User: The target is the HTH HARE-type domain of the probable DNA-directed RNA polymerase subunit delta from Limosilactobacillus reuteri subsp. reuteri.

Target: LSMIEVAHAILAHHGKAMAFVDLTNEVQQYLGKSDEEIRERLAQFYTDLNVDGSFISLGDNTWGLRAW

Antibody Fv, with heavy (HC) and light (LC) chains each numbered sequentially: VH: QVQLVQSGAEVKKPGASVKVSCKASGYTFTTHDIEWVRQAPRQGLEWMGEISPKSGRTRLNQKFKDRVTMTRDTSTSTVYMELSSLRSEDTAVYYCARTRILRPMDYWGQGTLVTVSS VL: DIVMTQTPLSLSVTPGQPASISCRSSQSLVNEFNNTNLYWYLHKPGQPPQLLIYEVSYRFSGVPDRFSGSGSGTDFTLKISRVEAEDVGVYYCMQGVQIPPTFGGGTKVEIK

Co-folded model of the target and the binder:
């Protein structure tokens, strides 16, 4: 599973918006990856959130699902 | 419960080395980086470096890079910080702290007093 | 290195009164994915430092809601809406955008 796929599932389960920092930490926990491994992927993850039509920024780097 | 337990206080002479241990429990040891921070008497907090326990890779404050070594032992969930060529200005309390992505140093060890005196 | 400047150096506060601590950085603390890497720690007497606020304004687990953080770019504030005896200690801001992470000089909060 990709970070973006896990992020979608986490938001869907959570049912409300999450700050990028909190979403990232939950994605990390789900994937079982180390800080070092996630740090290398953060820029791409952020880019994916911005370009994927399923996600919407609510300001202050807080993210939700468009379908809401 | 996340817990970081450090080794006991040390008294050293100038020119010696000290090795402080930090044993982690309550989480998956290899997942999160461990930071080392010190505080000299009547001074602020100073970051020394960090170790990534899965890989053993470190990122060090340039100020200390020639004198500090950080290692880990995954079988005992323990990290170590060794500071060599000690001087009196290295007298400080040394802390280890756990980090999470964008949430550094969320849990701290109890501190280890190192006193360097002639 | 990024210099972190805190004011005031100390506060003496009557219990129940508000406190406000300023932190200013020598450079922007905004990173490439639009996070602002500014953190607040409290160092109580006889205890290790503890995380209070991460990413400017988010309270860490167990931190009472009387603590709030705000600011942007280079100018940040920690507020305690009603100071209690257990809040005594030295407060530090820290930046995590560059290595080495650096701390402010600290603000000592005391009860009058």
């Amino acid at each position: 599973l990709s970070m973006i796929e896990v992020a979608h599932a986490i938001l869907a389960h959570h049912g409300k918006a999450m700050a990028f920092v909190d979403l990232t930490n939950e994605v990390q926990q789900y994937l079982g990856k180390s800080d070092e491994e996630i740090r290398e992927r953060l820029a791409q993850f952020y880019t994916d959130l911005n370009v994927d039509g399923s996600f919407i920024s609510l300001g202050d780097n807080t993210w939700g699902l468009r379908a809401w | 419960q996340v817990q970081l337990v450090q080794s006991g206080a040390e008294v050293k002479k100038p020119g010696a080395s000290v090795k402080v241990s930090c044993k982690a429990s309550g989480y998956t040891f290899t997942t999160h980086d461990i930071e080392w921070v010190r505080q000299a008497p009547r001074q602020g907090l100073e970051w020394m470096g960090e170790i990534s326990p899965k890989s053993g890779r470190t990122r060090l404050n340039q100020k200390f890079k020639d004198r500090v070594t950080m290692t880990r032992d995954t079988s005992t969930s323990t990290v170590y910080m060794e500071l060599s060529s000690l001087r009196s200005e290295d007298t400080a309390v040394y802390y280890c702290a756990r980090t999470r992505i964008l949430r550094p140093m969320d849990y701290w060890g109890q501190g280890t007093l190192v006193t360097v005196s002639s | 290195d990024i210099v972190m400047t805190q004011t005031p150096l100390s506060l003496s506060v009557t219990p129940g009164q508000p406190a406000s601590i300023s932190c200013r950085s020598s450079q922007s603390l905004v990173n490439e994915f639009n996070n602002t890497n500014l953190y607040w720690y409290l160092h109580k007497p006889g205890q290790p430092p503890q995380l209070l606020i991460y990413e400017v304004s988010y309270r860490f687990s167990g931190v009472p809601d009387r603590f709030s953080g705000s600011g942007s770019g280079t100018d940040f504030t920690l507020k305690i809406s009603r100071v209690e005896a257990e809040d005594v200690g030295v407060y530090y801001c820290m930046q995590g955008v560059q290595i080495p992470p650096t701390f402010g000089g600290g603000t000592k909060v005391e009860i009058k």

Reply: Every structure and outcome here comes from a computer prediction, not a measurement.

User: What does HC I101->L do? This CDR-H3 isoleucine rests against target D35, I38, R39 and L42, and its backbone hydrogen-bonds to N25.

Reply: It is predicted to impair binding. Leucine loses target I38, and its backbone bond moves to D35, which loses three hydrogen bonds to CDR-H1. Isoleucine's branching probably fits better against this helix.

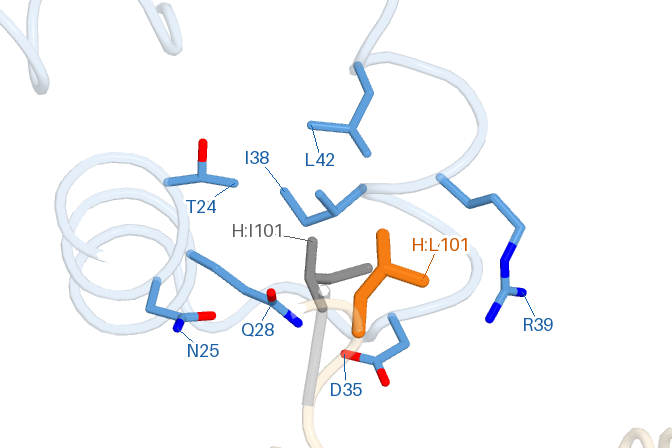
HC I101->L, old side chain gray and new orange, with target N25, D35, I38, R39 and L42 in blue. These views use one predicted model apiece and draw its polar contacts as dashes; the text counts only contacts that most of the models share.

User: And LC Y58->N, where the CDR-L2 tyrosine lies against target A19?

Reply: Predicted binding is probably weaker. Asparagine only grazes target A19 and V21, and may be too small to replace the ring.

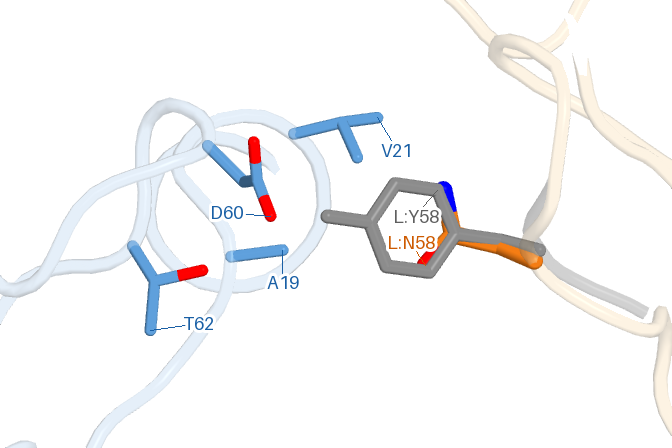
LC Y58->N near target A19 and V21.

User: What about LC E32->Y + N34->T in CDR-L1? Both original residues brush target Y46, and the asparagine also brushes N61.

Reply: Predicted affinity decreases sharply. Tyrosine settles against target R39 and L42, threonine skims N61, and CDR-H1 loses three hydrogen bonds to D35. The ring may shift the docking, but either edit could be responsible.

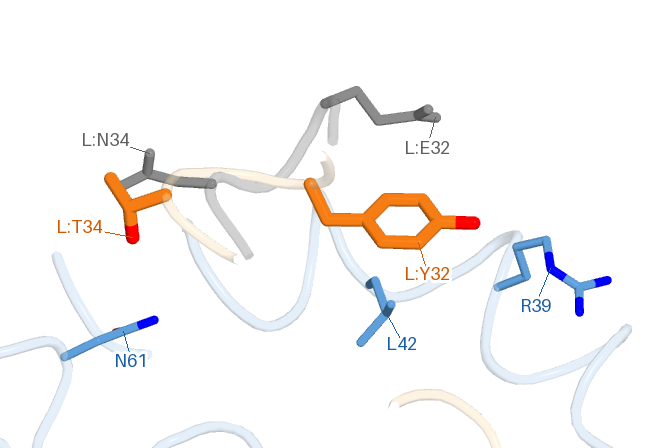
LC E32->Y + N34->T near target R39, L42 and N61, with the old binder overlaid on the new pose.

User: How does HC R57->K + LC F33->Q fare? The CDR-H2 arginine forms a salt bridge with target E36. The CDR-L1 phenylalanine touches target F20, L42, A43 and Y46, its backbone bonding to N61.

Reply: Predicted binding is slightly stronger, and this mutant becomes the parent sequence. Both replacements keep those contacts, leaving the small gain without a clear explanation.

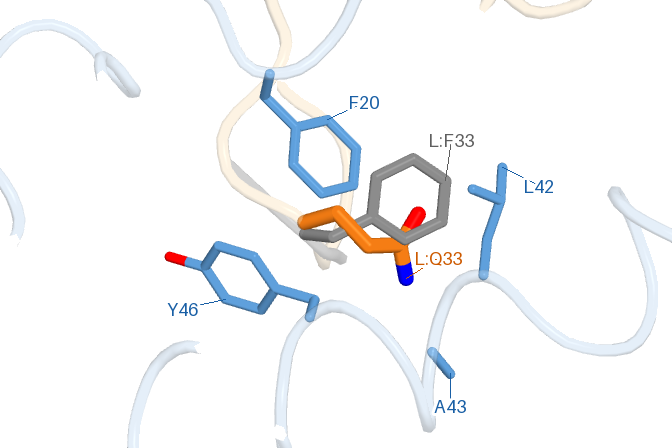
LC F33->Q against target F20, L42, A43 and Y46.

User: And HC R59->Q + LC Q33->M? The arginine lies against the like-charged target R39, while the glutamine covers that hydrophobic patch.

Reply: Predicted affinity is about the same, so the parent sequence stays. HC Q59 leaves the interface, methionine loses target F20, and HC K57 loses its salt bridge. These losses may offset any relief from repulsion.

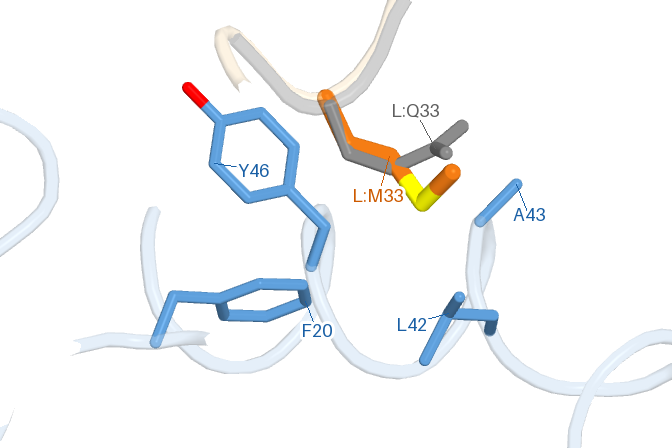
LC Q33->M near target F20, L42, A43 and Y46.

User: What about HC K57->R alone, where lysine pairs with target E36?

Reply: Predicted binding hardly changes. Arginine pairs with both target E36 and E40, but either positive residue seems sufficient.

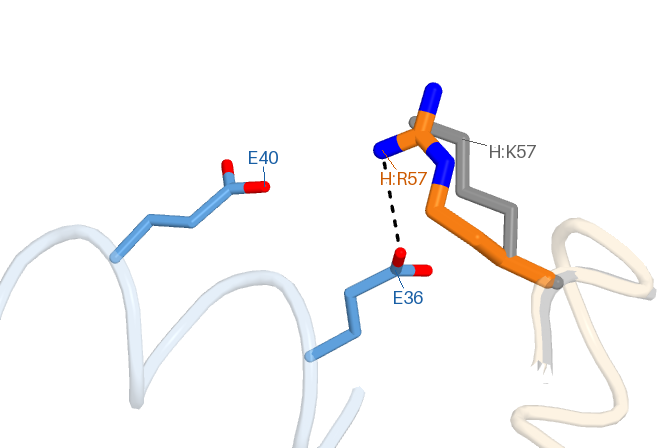
HC K57->R beside target E36 and E40.

User: Consider HC D33->Q + L102->M. The CDR-H1 aspartate pairs with target R39 and makes a backbone bond to D35. The CDR-H3 leucine touches target F20 and V21.

Reply: This mutant is predicted to weaken binding. Methionine adds contacts with target T24 and L42, but glutamine loses both polar links, and HC K57 loses its salt bridge. The missing charge pairs plausibly outweigh the extra packing.

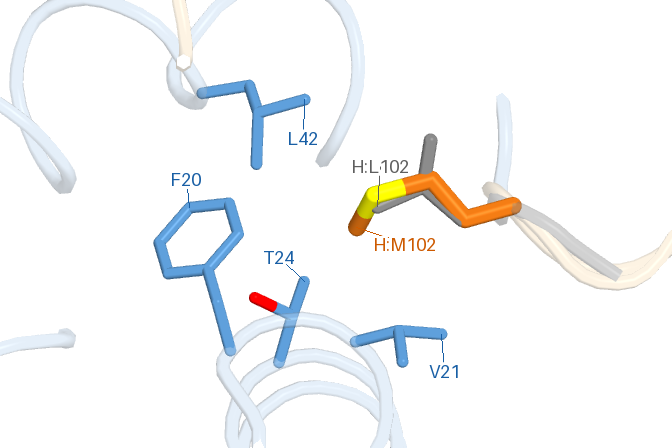
HC L102->M among target F20, V21, T24 and L42.

User: And LC Q33->F + N35->L? Both current residues touch target F20 and hydrogen-bond to N61, the glutamine through its backbone.

Reply: Predicted affinity decreases. Phenylalanine gains a backbone bond to target Y46 but loses F20. Leucine touches target F20 and N61, but its side chain cannot hydrogen-bond, which may explain the decline.

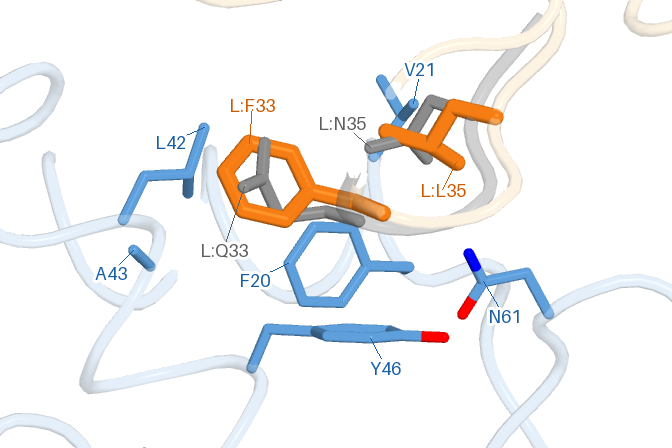
LC Q33->F + N35->L near target F20, Y46 and N61.

User: What does HC T99->A do? This CDR-H3 threonine only grazes target D35.

Reply: It is predicted to improve binding and enters the parent sequence. Alanine also makes little contact, but HC H32 now presses against target D35 and hydrogen-bonds to it. A small nonpolar residue may let the neighbouring loop settle.

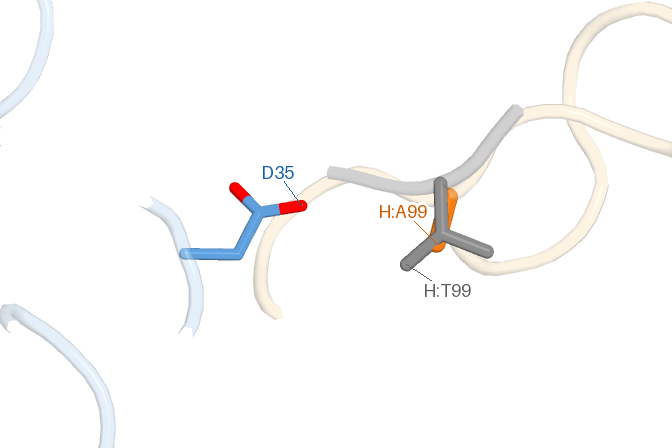
HC T99->A near target D35.

User: How about HC T31->R + K54->D? Threonine shares a backbone-to-backbone bond with target D35; lysine touches target S34 and pairs with E37.

Reply: Predicted binding holds level. Arginine keeps the backbone bond and reaches target G32, while aspartate faces the like-charged E37. The edits may cancel, or both may matter little.

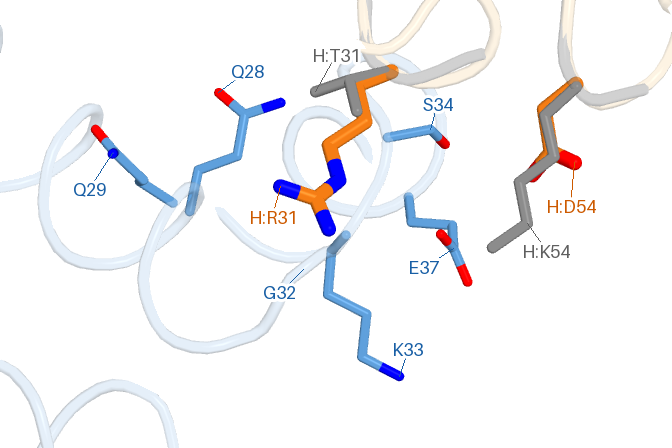
HC T31->R + K54->D near target G32, S34 and E37.

User: And HC T31->K + LC N34->Q? Threonine has that backbone bond, while asparagine now rests on target Y46 and bonds through its backbone to N61.

Reply: There is little change in predicted affinity. Lysine adds a hydrogen bond to target G32's backbone and glutamine loses the one to N61, possibly an even trade.

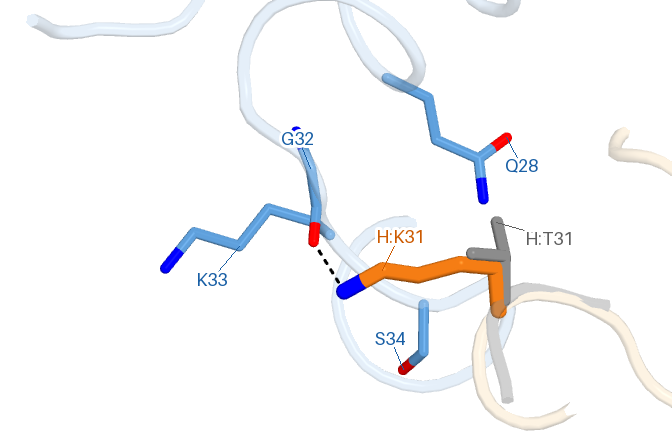
HC T31->K near target G32, K33 and S34.

User: What if HC K57->R + LC Q33->F restores the starting residues? Lysine currently meets target E36, and glutamine the patch around target F20.

Reply: Predicted binding is essentially unchanged. Arginine adds target E40, and phenylalanine covers the same patch. This tolerance suggests that LC N35->L was the costly edit in its earlier pair.

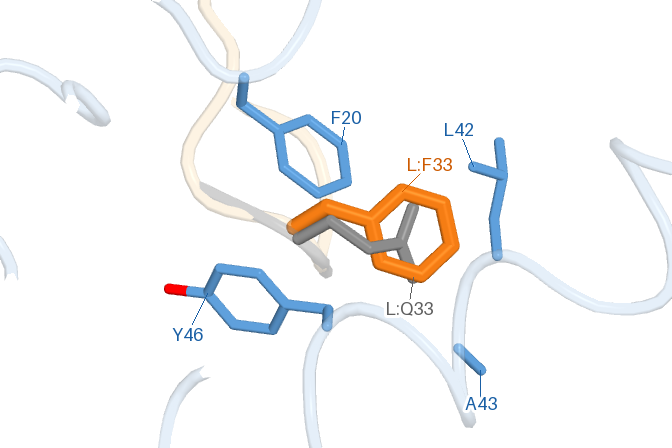
LC Q33->F against target F20, L42, A43 and Y46.

User: And HC K57->R + A99->S, with lysine on target E36 and alanine skimming D35?

Reply: Predicted binding is weaker. Arginine again pairs with target E36 and E40, while HC H32 loses its packing against target D35. Since arginine is tolerated in other mutants, serine is the likelier cause. Like threonine, it brings a hydroxyl that may suit this spot poorly.

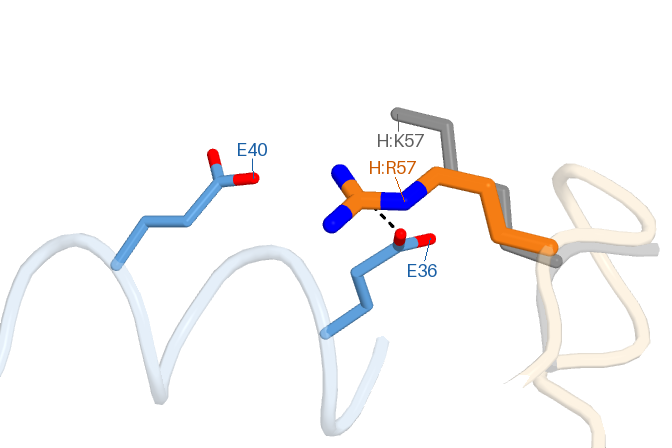
HC K57->R beside target E36 and E40.

User: What about HC T31->R + R103->I? Threonine bonds to target D35's backbone, and the CDR-H3 arginine has no lasting target contact.

Reply: The pair is predicted to strengthen binding, giving a new parent sequence. HC R31 adds a hydrogen bond to target Q29 and touches G32, while HC I103 meets target V21. That hydrophobic contact may drive the gain, though neither edit is tested alone.

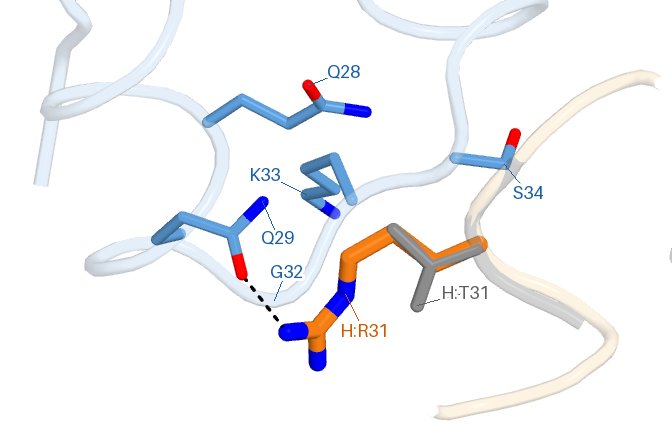
HC T31->R near target Q29 and G32.

User: And HC R31->N + LC V30->L? Arginine contacts target Q29, G32 and D35, while the CDR-L1 valine makes no consistent contact.

Reply: Predicted affinity barely moves, so the parent sequence stands. Asparagine's backbone bonds to target Q28 and D35, and leucine stays off the interface. The HC R31 side chain therefore seems dispensable.

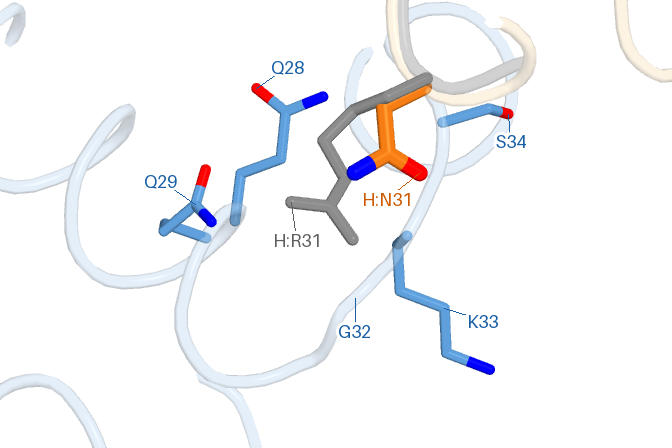
HC R31->N near target Q28, Q29 and G32.

User: Which design ranks highest?

Reply: The mutant with HC T31->R + R57->K + T99->A + R103->I and LC F33->Q, whose predicted binding is far stronger than the starting design's.

Sequence: VH: QVQLVQSGAEVKKPGASVKVSCKASGYTFTRHDIEWVRQAPRQGLEWMGEISPKSGKTRLNQKFKDRVTMTRDTSTSTVYMELSSLRSEDTAVYYCARARILIPMDYWGQGTLVTVSS VL: DIVMTQTPLSLSVTPGQPASISCRSSQSLVNEQNNTNLYWYLHKPGQPPQLLIYEVSYRFSGVPDRFSGSGSGTDFTLKISRVEAEDVGVYYCMQGVQIPPTFGGGTKVEIK

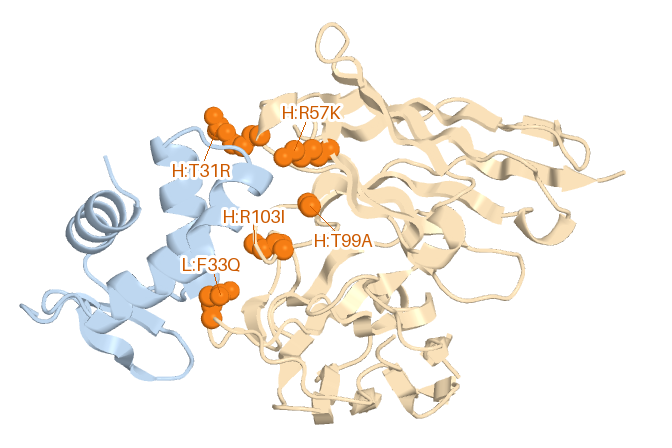
The final complex, target pale blue and binder pale orange, with side chains that differ from the start as orange spheres.

User: What does this target want from a binder?

Reply: The predictions favor hydrophobic CDR-H3 residues: HC I101 against target I38, HC L102 and I103 around target V21, and a small, nonpolar HC A99. They also favor CDR-H1 hydrogen bonds to target D35, and accept lysine or arginine at HC 57, facing target E36. Paired edits suggest keeping acidic HC D33 for target R39 and the LC N35 amide for target N61. HC 31 and LC 33, which hydrogen-bond through their backbones, tolerate several side chains.

The predictions argue against leucine at HC 101, a hydroxyl at HC 99, LC E32->Y + N34->T, and probably trading the LC Y58 ring for a small polar residue.